# Substitutions in a minibinder against a SiaC family protein

The binder covered a mostly helical surface of its target, a SiaC family regulatory phosphoprotein domain-containing protein from Magnetospira sp. This surface was rich in acidic side chains, with arginines and hydrophobic patches among them and a loop at one edge.

Target sequence: MDHRSGEQDAMDPLRIAATKNTPEVTFDFAANRFALCGKSYPEDARSFYDPLLEKLHRHFEPSNSGDVVFDIDLTVFDSSTTRVLADLFEVLDVAGARGMTVALHWACGKGDEDLKEKGVTLAEEMTFANFTLRRKEDSAPQDGA

Starting binder sequence: MSRDELRRRLMEAASRDMRDVLQNVGLSEEDREKFRRSFRRQYEYYAGDDEEEFDRLWRRLSA

The two are predicted to dock like this:
Amino acid sequence: MDHRSGEQDAMDPLRIAATKNTPEVTFDFAANRFALCGKSYPEDARSFYDPLLEKLHRHFEPSNSGDVVFDIDLTVFDSSTTRVLADLFEVLDVAGARGMTVALHWACGKGDEDLKEKGVTLAEEMTFANFTLRRKEDSAPQDGA
Amino acid sequence: MSRDELRRRLMEAASRDMRDVLQNVGLSEEDREKFRRSFRRQYEYYAGDDEEEFDRLWRRLSA
């Protein structure tokens, strides 16, 4: 009997709560849905991000197919995070080149042209993964918040 | 796992991924150059900015 249902036995979901300096991380390996949300100016970007990148490498390495959605919703981030994002974008583009369908969503608020441009610049050389700007819907704008 | 060991594993994983793409995917010359530039940034993150060492690595992966 073939245990093809066991392909749902990817690594357990990974959740890291946001801190003042680091984003919330939600990696659902079984569903191929990944998210970074919040602010990112860690004191040591490598200590925070390298374990995450290692898990992504392990997860994608055996795969030649499948649908991946990666959501990046970072409202503020520093240059050390920019370097991590460049590496992450490479990991995703390589996965696309190997045959996966990779959707990379870059969230930015209405009128945040600086954040939009940062995402576009990071994705400038992305060839096989699909970069898409995702405008955040304003449901309750704050005046003077 | 130590930070140095994790960095080494990440560089090795990135290198295996790139070798697989360069040797098994019919990349255009333009796409190969784009991957070289992005892989250089990845190398810089994990290994450093030694251009001669990077060039040697790239040639090995491209072979």
């Amino acid at each position: 009997m073939d245990h093809r249902s066991g392909e749902q036995d990817a690594m357990d979901p990974l959740r890291i709560a946001a801190t003042k300096n680091t984003p919330e991380v939600t990696f659902d390996f079984a569903a191929n849905r990944f998210a970074l949300c919040g602010k990112s100016y860690p004191e040591d970007a490598r200590s925070f991000y390298d374990p995450l990148l290692e898990k992504l490498h392990r997860h994608f390495e055996p795969s030649n197919s499948g649908d991946v959605v990666f959501d990046i919703d970072l409202t503020v981030f520093d240059s050390s995070t920019t370097r991590v994002l460049a590496d992450l974008f490479e990991v995703l583009d390589v996965a696309g080149a190997r045959g996966m369908t990779v959707a990379l969503h870059w969230a930015c608020g209405k009128g945040d042209e600086d954040l939009k441009e940062k995402g576009v610049t990071l994705a400038e050389e992305m060839t096989f993964a699909n970069f898409t700007l995702r405008r955040k819907e304003d449901s309750a704008p704050q005046d003077g918040a | 796992m130590s930070r140095d060991e994790l960095r080494r594993r990440l560089m090795e994983a990135a290198s295996r991924d790139m070798r697989d793409v360069l040797q098994n995917v019919g990349l255009s010359e333009e796409d190969r150059e784009k991957f070289r530039r992005s892989f250089r940034r990845q190398y810089e993150y994990y290994a450093g900015d030694d251009e001669e060492e990077f060039d040697r690595l790239w040639r090995r992966l491209s072979a």

The 63-residue minibinder laid helix 1 along target Asp50, Glu54, His57 and Glu61, and helix 2 across target Asp87, Glu90 and Asp93, near the loop carrying Glu125 and Phe128. All structures and binding outcomes here were computed rather than measured. Each variant was made from the running best, initially the starting design, and every substitution was in the binder.

## 1. Asp17→Phe

Asp17, in helix 1, hydrogen-bonded to target His57, touched Val94 and formed a salt bridge with Arg98, but lay near the like-charged Glu61. With phenylalanine, predicted affinity was about unchanged, and the starting design stayed.

The ring packed against target His57, Phe60, Glu61, Val91, Val94, Ala95 and Arg98, while binder Tyr46 lost its hydrogen bond to target Asp87. The added packing may only have offset the lost polar interactions.

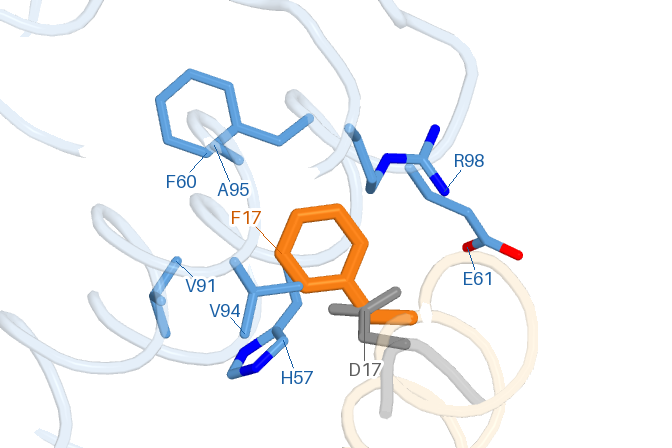
Asp17→Phe, with the old side chain in gray, the new one in orange, and target residues including His57, Glu61, Val94 and Arg98 in blue. Only one of the repeated predictions is pictured each time, with dashes for its possible hydrogen bonds; the discussion ignores those that don't recur across predictions.

## 2. Phe39→Arg

Phe39, in helix 2, only grazed target Glu90. Predicted affinity fell sharply, and the substitution was dropped.

The complex could not be modelled with confidence. Although arginine might seem a natural partner for glutamate, the aromatic ring may have been needed to support the binder's own fold.

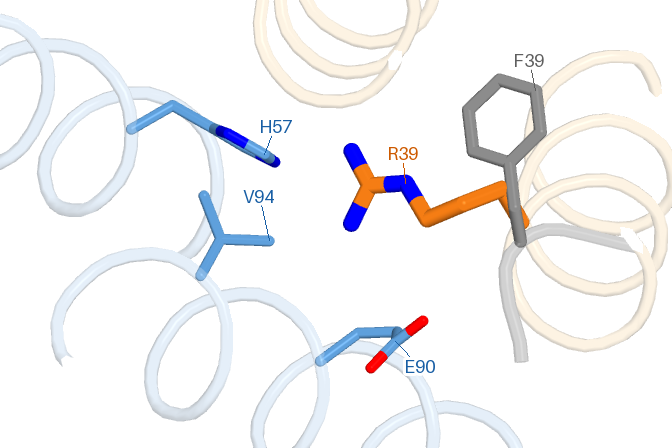
Phe39→Arg with target His57, Glu90 and Val94.

## 3. Arg16→Pro

Arg16 formed a salt bridge from helix 1 to target Glu61. The predicted effect of proline was strongly negative, so arginine stayed.

No reliable binding arrangement emerged. Proline removed the charge and cannot donate a helical backbone hydrogen bond, and either loss could have contributed.

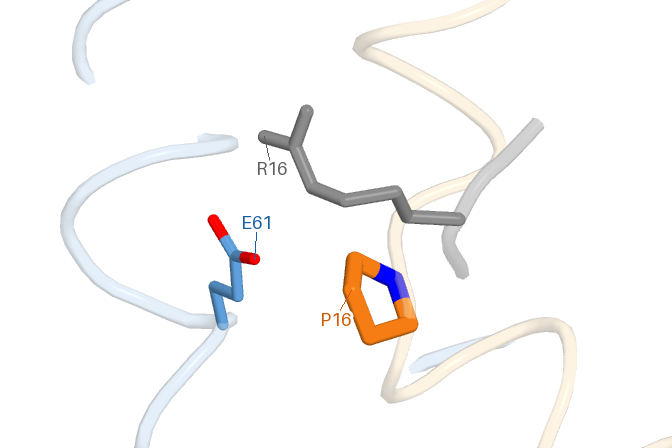
Arg16→Pro overlaid on the earlier design's pose, beside target Glu61.

## 4. Leu27→Phe

Leu27, in the loop after helix 1, rested against target Phe128. Predicted affinity fell, and leucine was retained.

The new ring still met target Phe128 but found no further partner, and binder Arg9 lost its salt bridge to target Glu54. Extra bulk in the loop may have shifted how helix 1 sat.

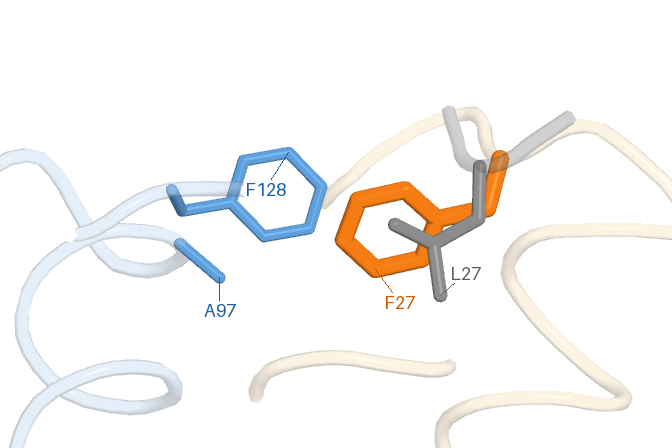
Leu27→Phe with target Ala97 and Phe128.

## 5. Arg3→Met + Arg16→Met + Asp20→Pro

These helix 1 residues formed salt bridges with target Asp44, Glu61 and Arg98, respectively. Replacing them together brought a large fall in predicted affinity, and none of the changes was kept.

The binder could not be placed confidently. Lost charge pairs and a proline within the helix were both plausible causes, which this variant could not separate.

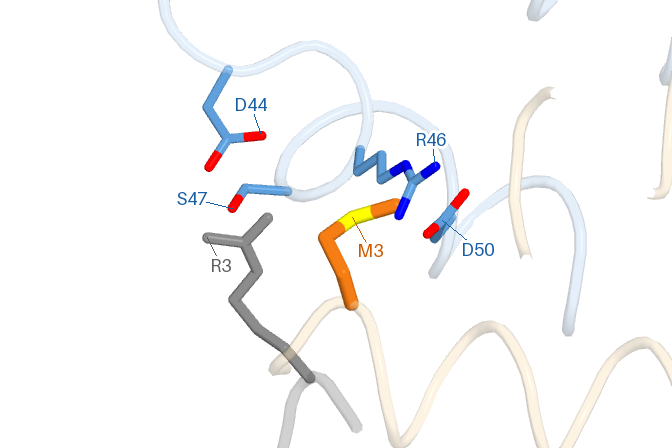
Arg3→Met overlaid on the earlier design's pose, with target Asp44, Arg46, Ser47 and Asp50.

## 6. Val25→Leu

Val25, in the binder's loop, made only glancing contact with target Ala97. The predicted effect was negative, leaving the running best as it was.

Leucine packed more fully on target Ala97, but binder Phe35 lost its contact with that residue. The longer side chain may have gained its place at Phe35's expense.

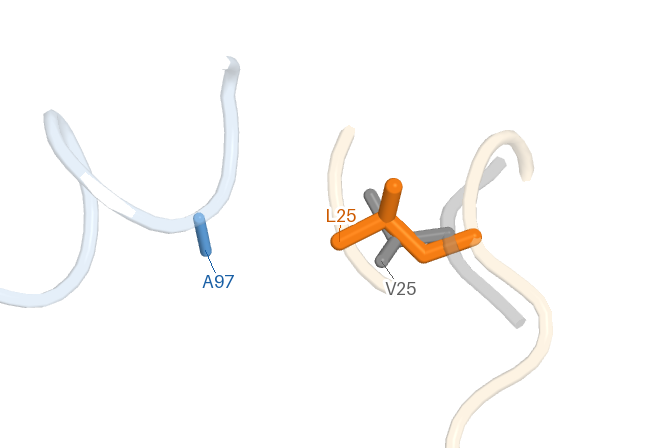
Val25→Leu beside target Ala97.

## 7. Arg56→Ala

Arg56 sat in helix 3 and had no consistent contact with the target. Predicted affinity rose, and this variant became the running best.

Alanine made no lasting contact either, so the interface did not explain the gain. Its strong preference for helices might have helped the binder's fold.

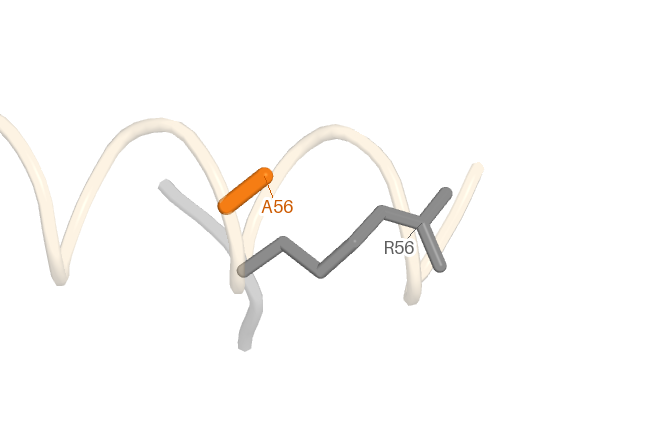
Arg56→Ala, with no target residue close enough to be drawn.

## 8. Lys34→His

Lys34, in helix 2, brushed target Glu125 and Thr127. With histidine, predicted affinity fell steeply, and the variant was discarded.

The modelled complex was too uncertain to read contacts from. A long, positive lysine probably suited this acidic neighborhood better than a shorter, mostly neutral ring.

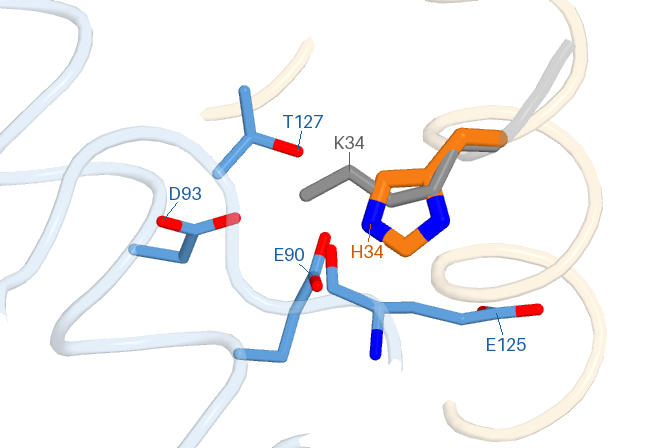
Lys34→His overlaid on the earlier design's pose, with target Glu90, Asp93, Glu125 and Thr127.

## 9. Arg16→Leu

This substitution put a helix-friendly hydrophobic residue where Arg16 paired with target Glu61. Its predicted effect was strongly negative, and it was not adopted.

Leucine scarcely reached target Glu61, and a new backbone hydrogen bond between binder Phe39 and target Glu90 did not compensate. Every replacement of Arg16 had removed the salt bridge, which suggested that the charge mattered beyond any damage to the helix.

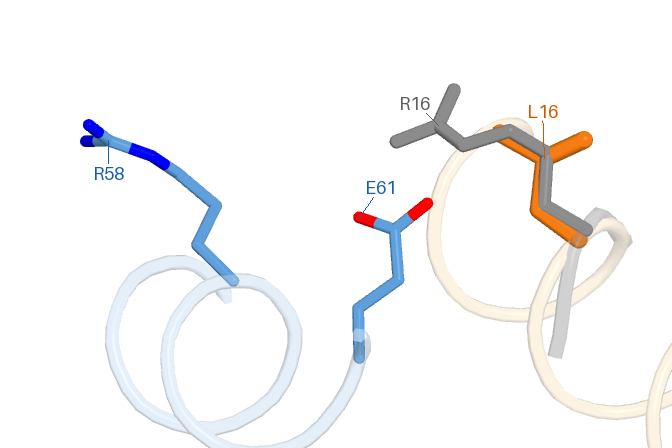
Arg16→Leu with target Arg58 and Glu61.

## 10. Arg3→Gly

Arg3, at the start of helix 1, formed a salt bridge with target Asp44. Predicted affinity held roughly level, and the running best kept its arginine.

Glycine had no stable target contact. The bridge therefore seemed dispensable, as exposed charge pairs near a flexible helix end often are.

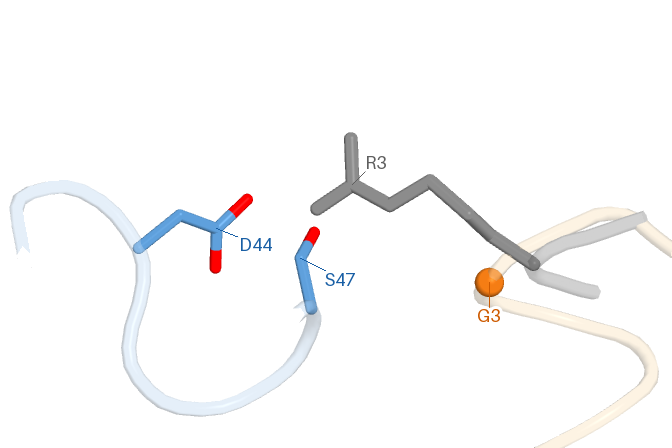
Arg3→Gly with target Asp44 and Ser47.

## 11. Leu10→Met

Leu10, in helix 1, nestled against target Asp50, Leu53 and Glu54. Predicted affinity fell with methionine, so leucine stayed.

Methionine touched the same residues, while binder Tyr45 lost a backbone hydrogen bond with target Arg46. The branched, less flexible leucine probably fitted this patch more snugly.

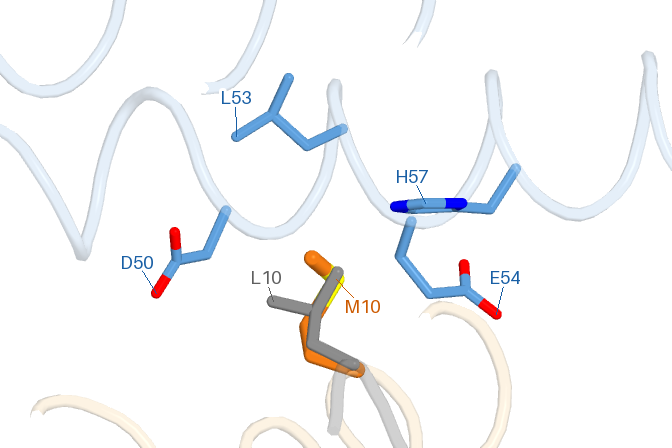
Leu10→Met among target Asp50, Leu53, Glu54 and His57.

## 12. Arg37→Phe

Arg37 reached from helix 2 to form a salt bridge with target Glu125. The predicted effect was large and negative, and the substitution was set aside.

Phenylalanine found no regular partner, and binder Asp31 lost its packing on target Phe128. The charge pair may have helped hold helix 2 against the target's loop.

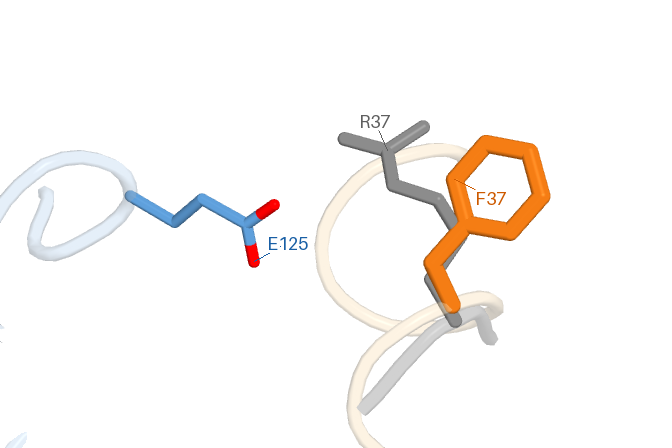
Arg37→Phe beside target Glu125.

## 13. Val25→Ile

Isoleucine added a carbon to the loop residue Val25, which lightly touched target Ala97. Predicted affinity fell, and valine remained.

The contact stayed marginal. Binder Val21 gained packing on target Val94, but binder Phe35 lost contact with target Val94 and Ala97. As with leucine, a larger residue here appeared to unsettle Phe35.

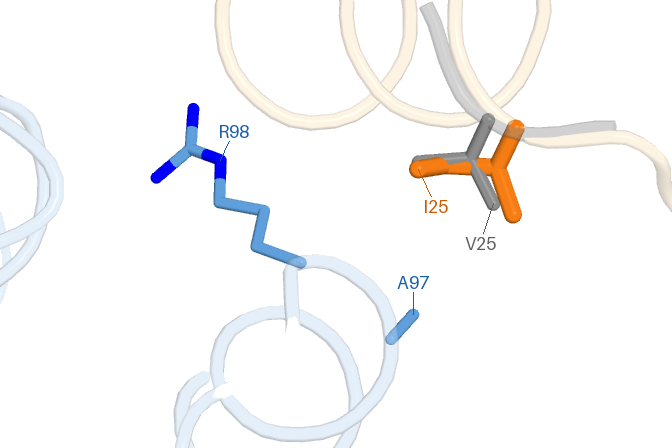
Val25→Ile with target Ala97 and Arg98.

## 14. Asp17→Ala

Asp17 still engaged target His57, Val94 and Arg98, with its negative charge close to target Glu61. The predicted effect was positive, and Ala17 joined Ala56 in the running best.

Alanine only skimmed target Val94 and Arg98. Relief of the repulsion, along with a better helix former, may have outweighed the lost polar bonds. Phenylalanine had also removed the charge without a gain, perhaps because its bulk carried a cost.

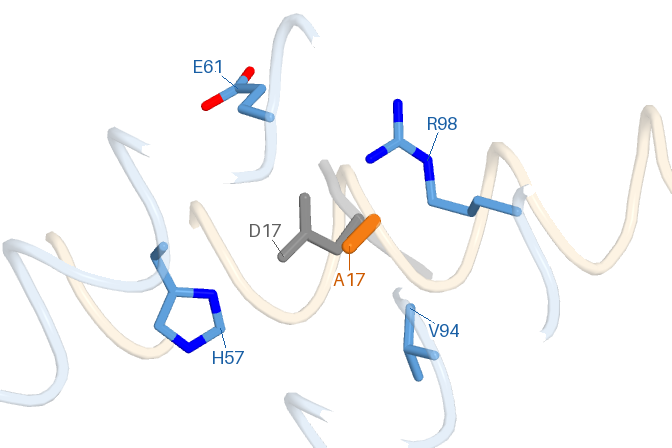
Asp17→Ala with target His57, Glu61, Val94 and Arg98.

## 15. Arg7→Phe + Ser38→Arg + Gln42→Met

In helix 1, Arg7 lay near the like-charged target Arg46. In helix 2, Ser38 and Gln42 both touched target Glu90, with the serine also hydrogen-bonding to it. Predicted affinity rose, and all three substitutions were carried forward.

Phe7 packed against target Asp50, and Met42 against target His57. Arg38 formed salt bridges with target Glu90 and Asp93 and hydrogen-bonded to the backbone of target Glu125. Binder Arg9 and Ala13 gained packing on target Arg58, though some contacts disappeared, including that of binder Phe35 with target Ala97. Less repulsion, new charge pairs and new packing could all have helped, but no substitution was tested alone.

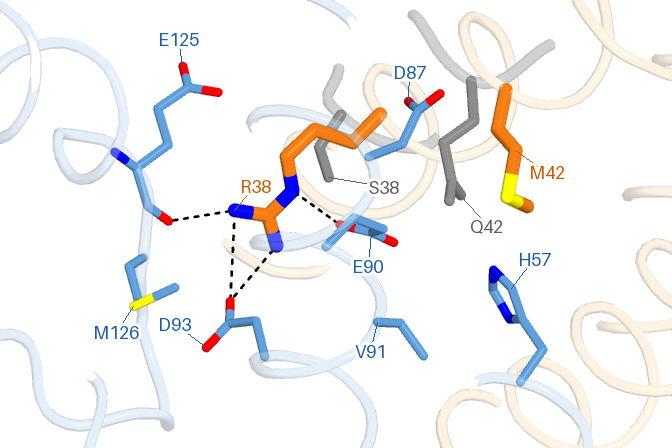
Ser38→Arg + Gln42→Met with target residues including His57, Glu90, Asp93 and Glu125.

## 16. Asp20→Tyr

Asp20, in helix 1, lay against target Arg98 and formed a salt bridge with it. Tyrosine had a negative predicted effect and was not kept.

The ring preserved the packing without the charge pair, and binder Ala13 lost contact with target Arg58 and Glu61. Contacts regained near the start of helix 1 apparently could not make up for these losses.

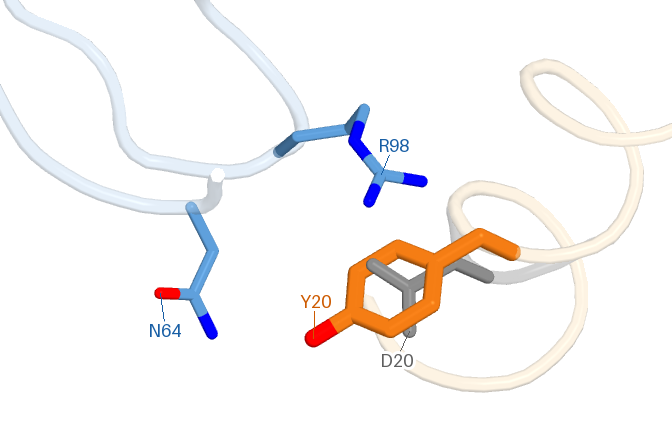
Asp20→Tyr with target Asn64 and Arg98.

## 17. Met18→Leu

Met18, in helix 1, was only just in contact with target Glu90 and Val94. Predicted affinity fell by a wide margin, so methionine stayed.

Leucine made the same faint contacts, which did not explain so large a change. Binder Arg9 and Ala13 lost packing on target Arg58, while binder Arg3 and Leu10 regained contacts. A branched side chain may have altered the packing between the binder's helices.

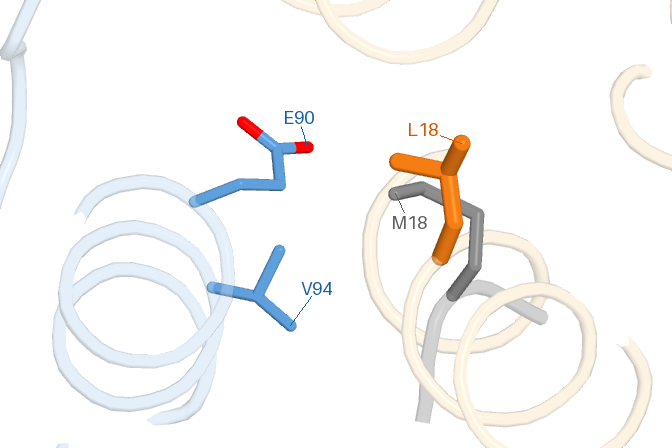
Met18→Leu with target Glu90 and Val94.

## 18. Phe39→Leu

Leucine offered a smaller hydrophobic side chain in place of Phe39, which hardly touched target Glu90. The predicted effect was strongly negative, and phenylalanine was retained.

As with arginine, no dependable complex was obtained. Hydrophobicity alone seemed insufficient, pointing to a structural need for the ring's size or shape.

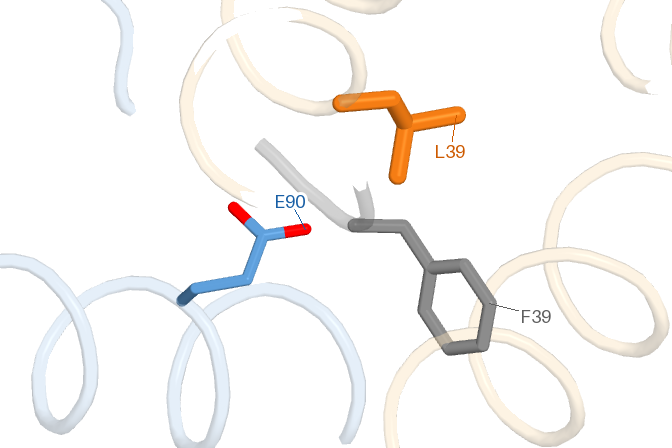
Phe39→Leu beside target Glu90.

## 19. Leu10→Gly + Val25→Phe + Lys34→Leu

Leu10 in helix 1 packed against target Leu53, Glu54 and His57, Val25 in the loop grazed target Ala97 and Phe128, and Lys34 in helix 2 leaned on target Glu125. Predicted affinity fell sharply, and the running best stood.

The binder's placement was uncertain. The variant stripped a packing side chain, enlarged the loop residue and removed a positive charge. Each position had already been sensitive alone, so any of the three could have contributed.

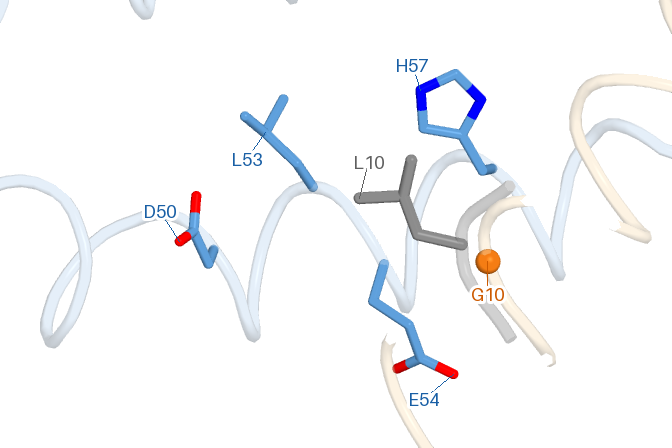
Leu10→Gly overlaid on the earlier design's pose, with target Asp50, Leu53, Glu54 and His57.

## The final design and what the predictions favor

The overall best was variant 15, carrying Arg7→Phe + Asp17→Ala + Ser38→Arg + Gln42→Met + Arg56→Ala. Its interface was modelled with confidence, and its predicted affinity was far above that of the start.

Final sequence: MSRDELFRRLMEAASRAMRDVLQNVGLSEEDREKFRRRFRRMYEYYAGDDEEEFDALWRRLSA

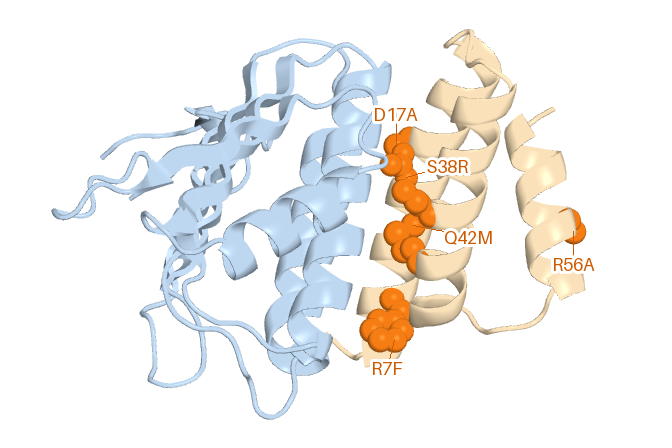
The whole final complex, with the target in pale blue, the binder in pale orange and the side chains that differ from the start as orange spheres.

The predictions favor charges matched to their local partners: binder Arg16 for target Glu61, binder Lys34 and Arg37 near target Glu125, and binder Asp20 for target Arg98. At binder position 17, close to target Glu61, they prefer a small, neutral residue. They also favor binder Phe7, Arg38 and Met42 as a set, with the arginine bridging target Glu90 and Asp93.

For packing, they favor leucine at binder position 10 against target Leu53 and at position 27 against target Phe128, with the compact binder Val25 apparently leaving room for Phe35. Binder Met18 and Phe39 are best preserved despite their sparse target contact, and alanine is preferred to arginine at position 56, away from the interface. The changes to avoid are added bulk in the binder's loop, proline within helix 1, and loss of the salt bridges at binder positions 16, 20 and 37.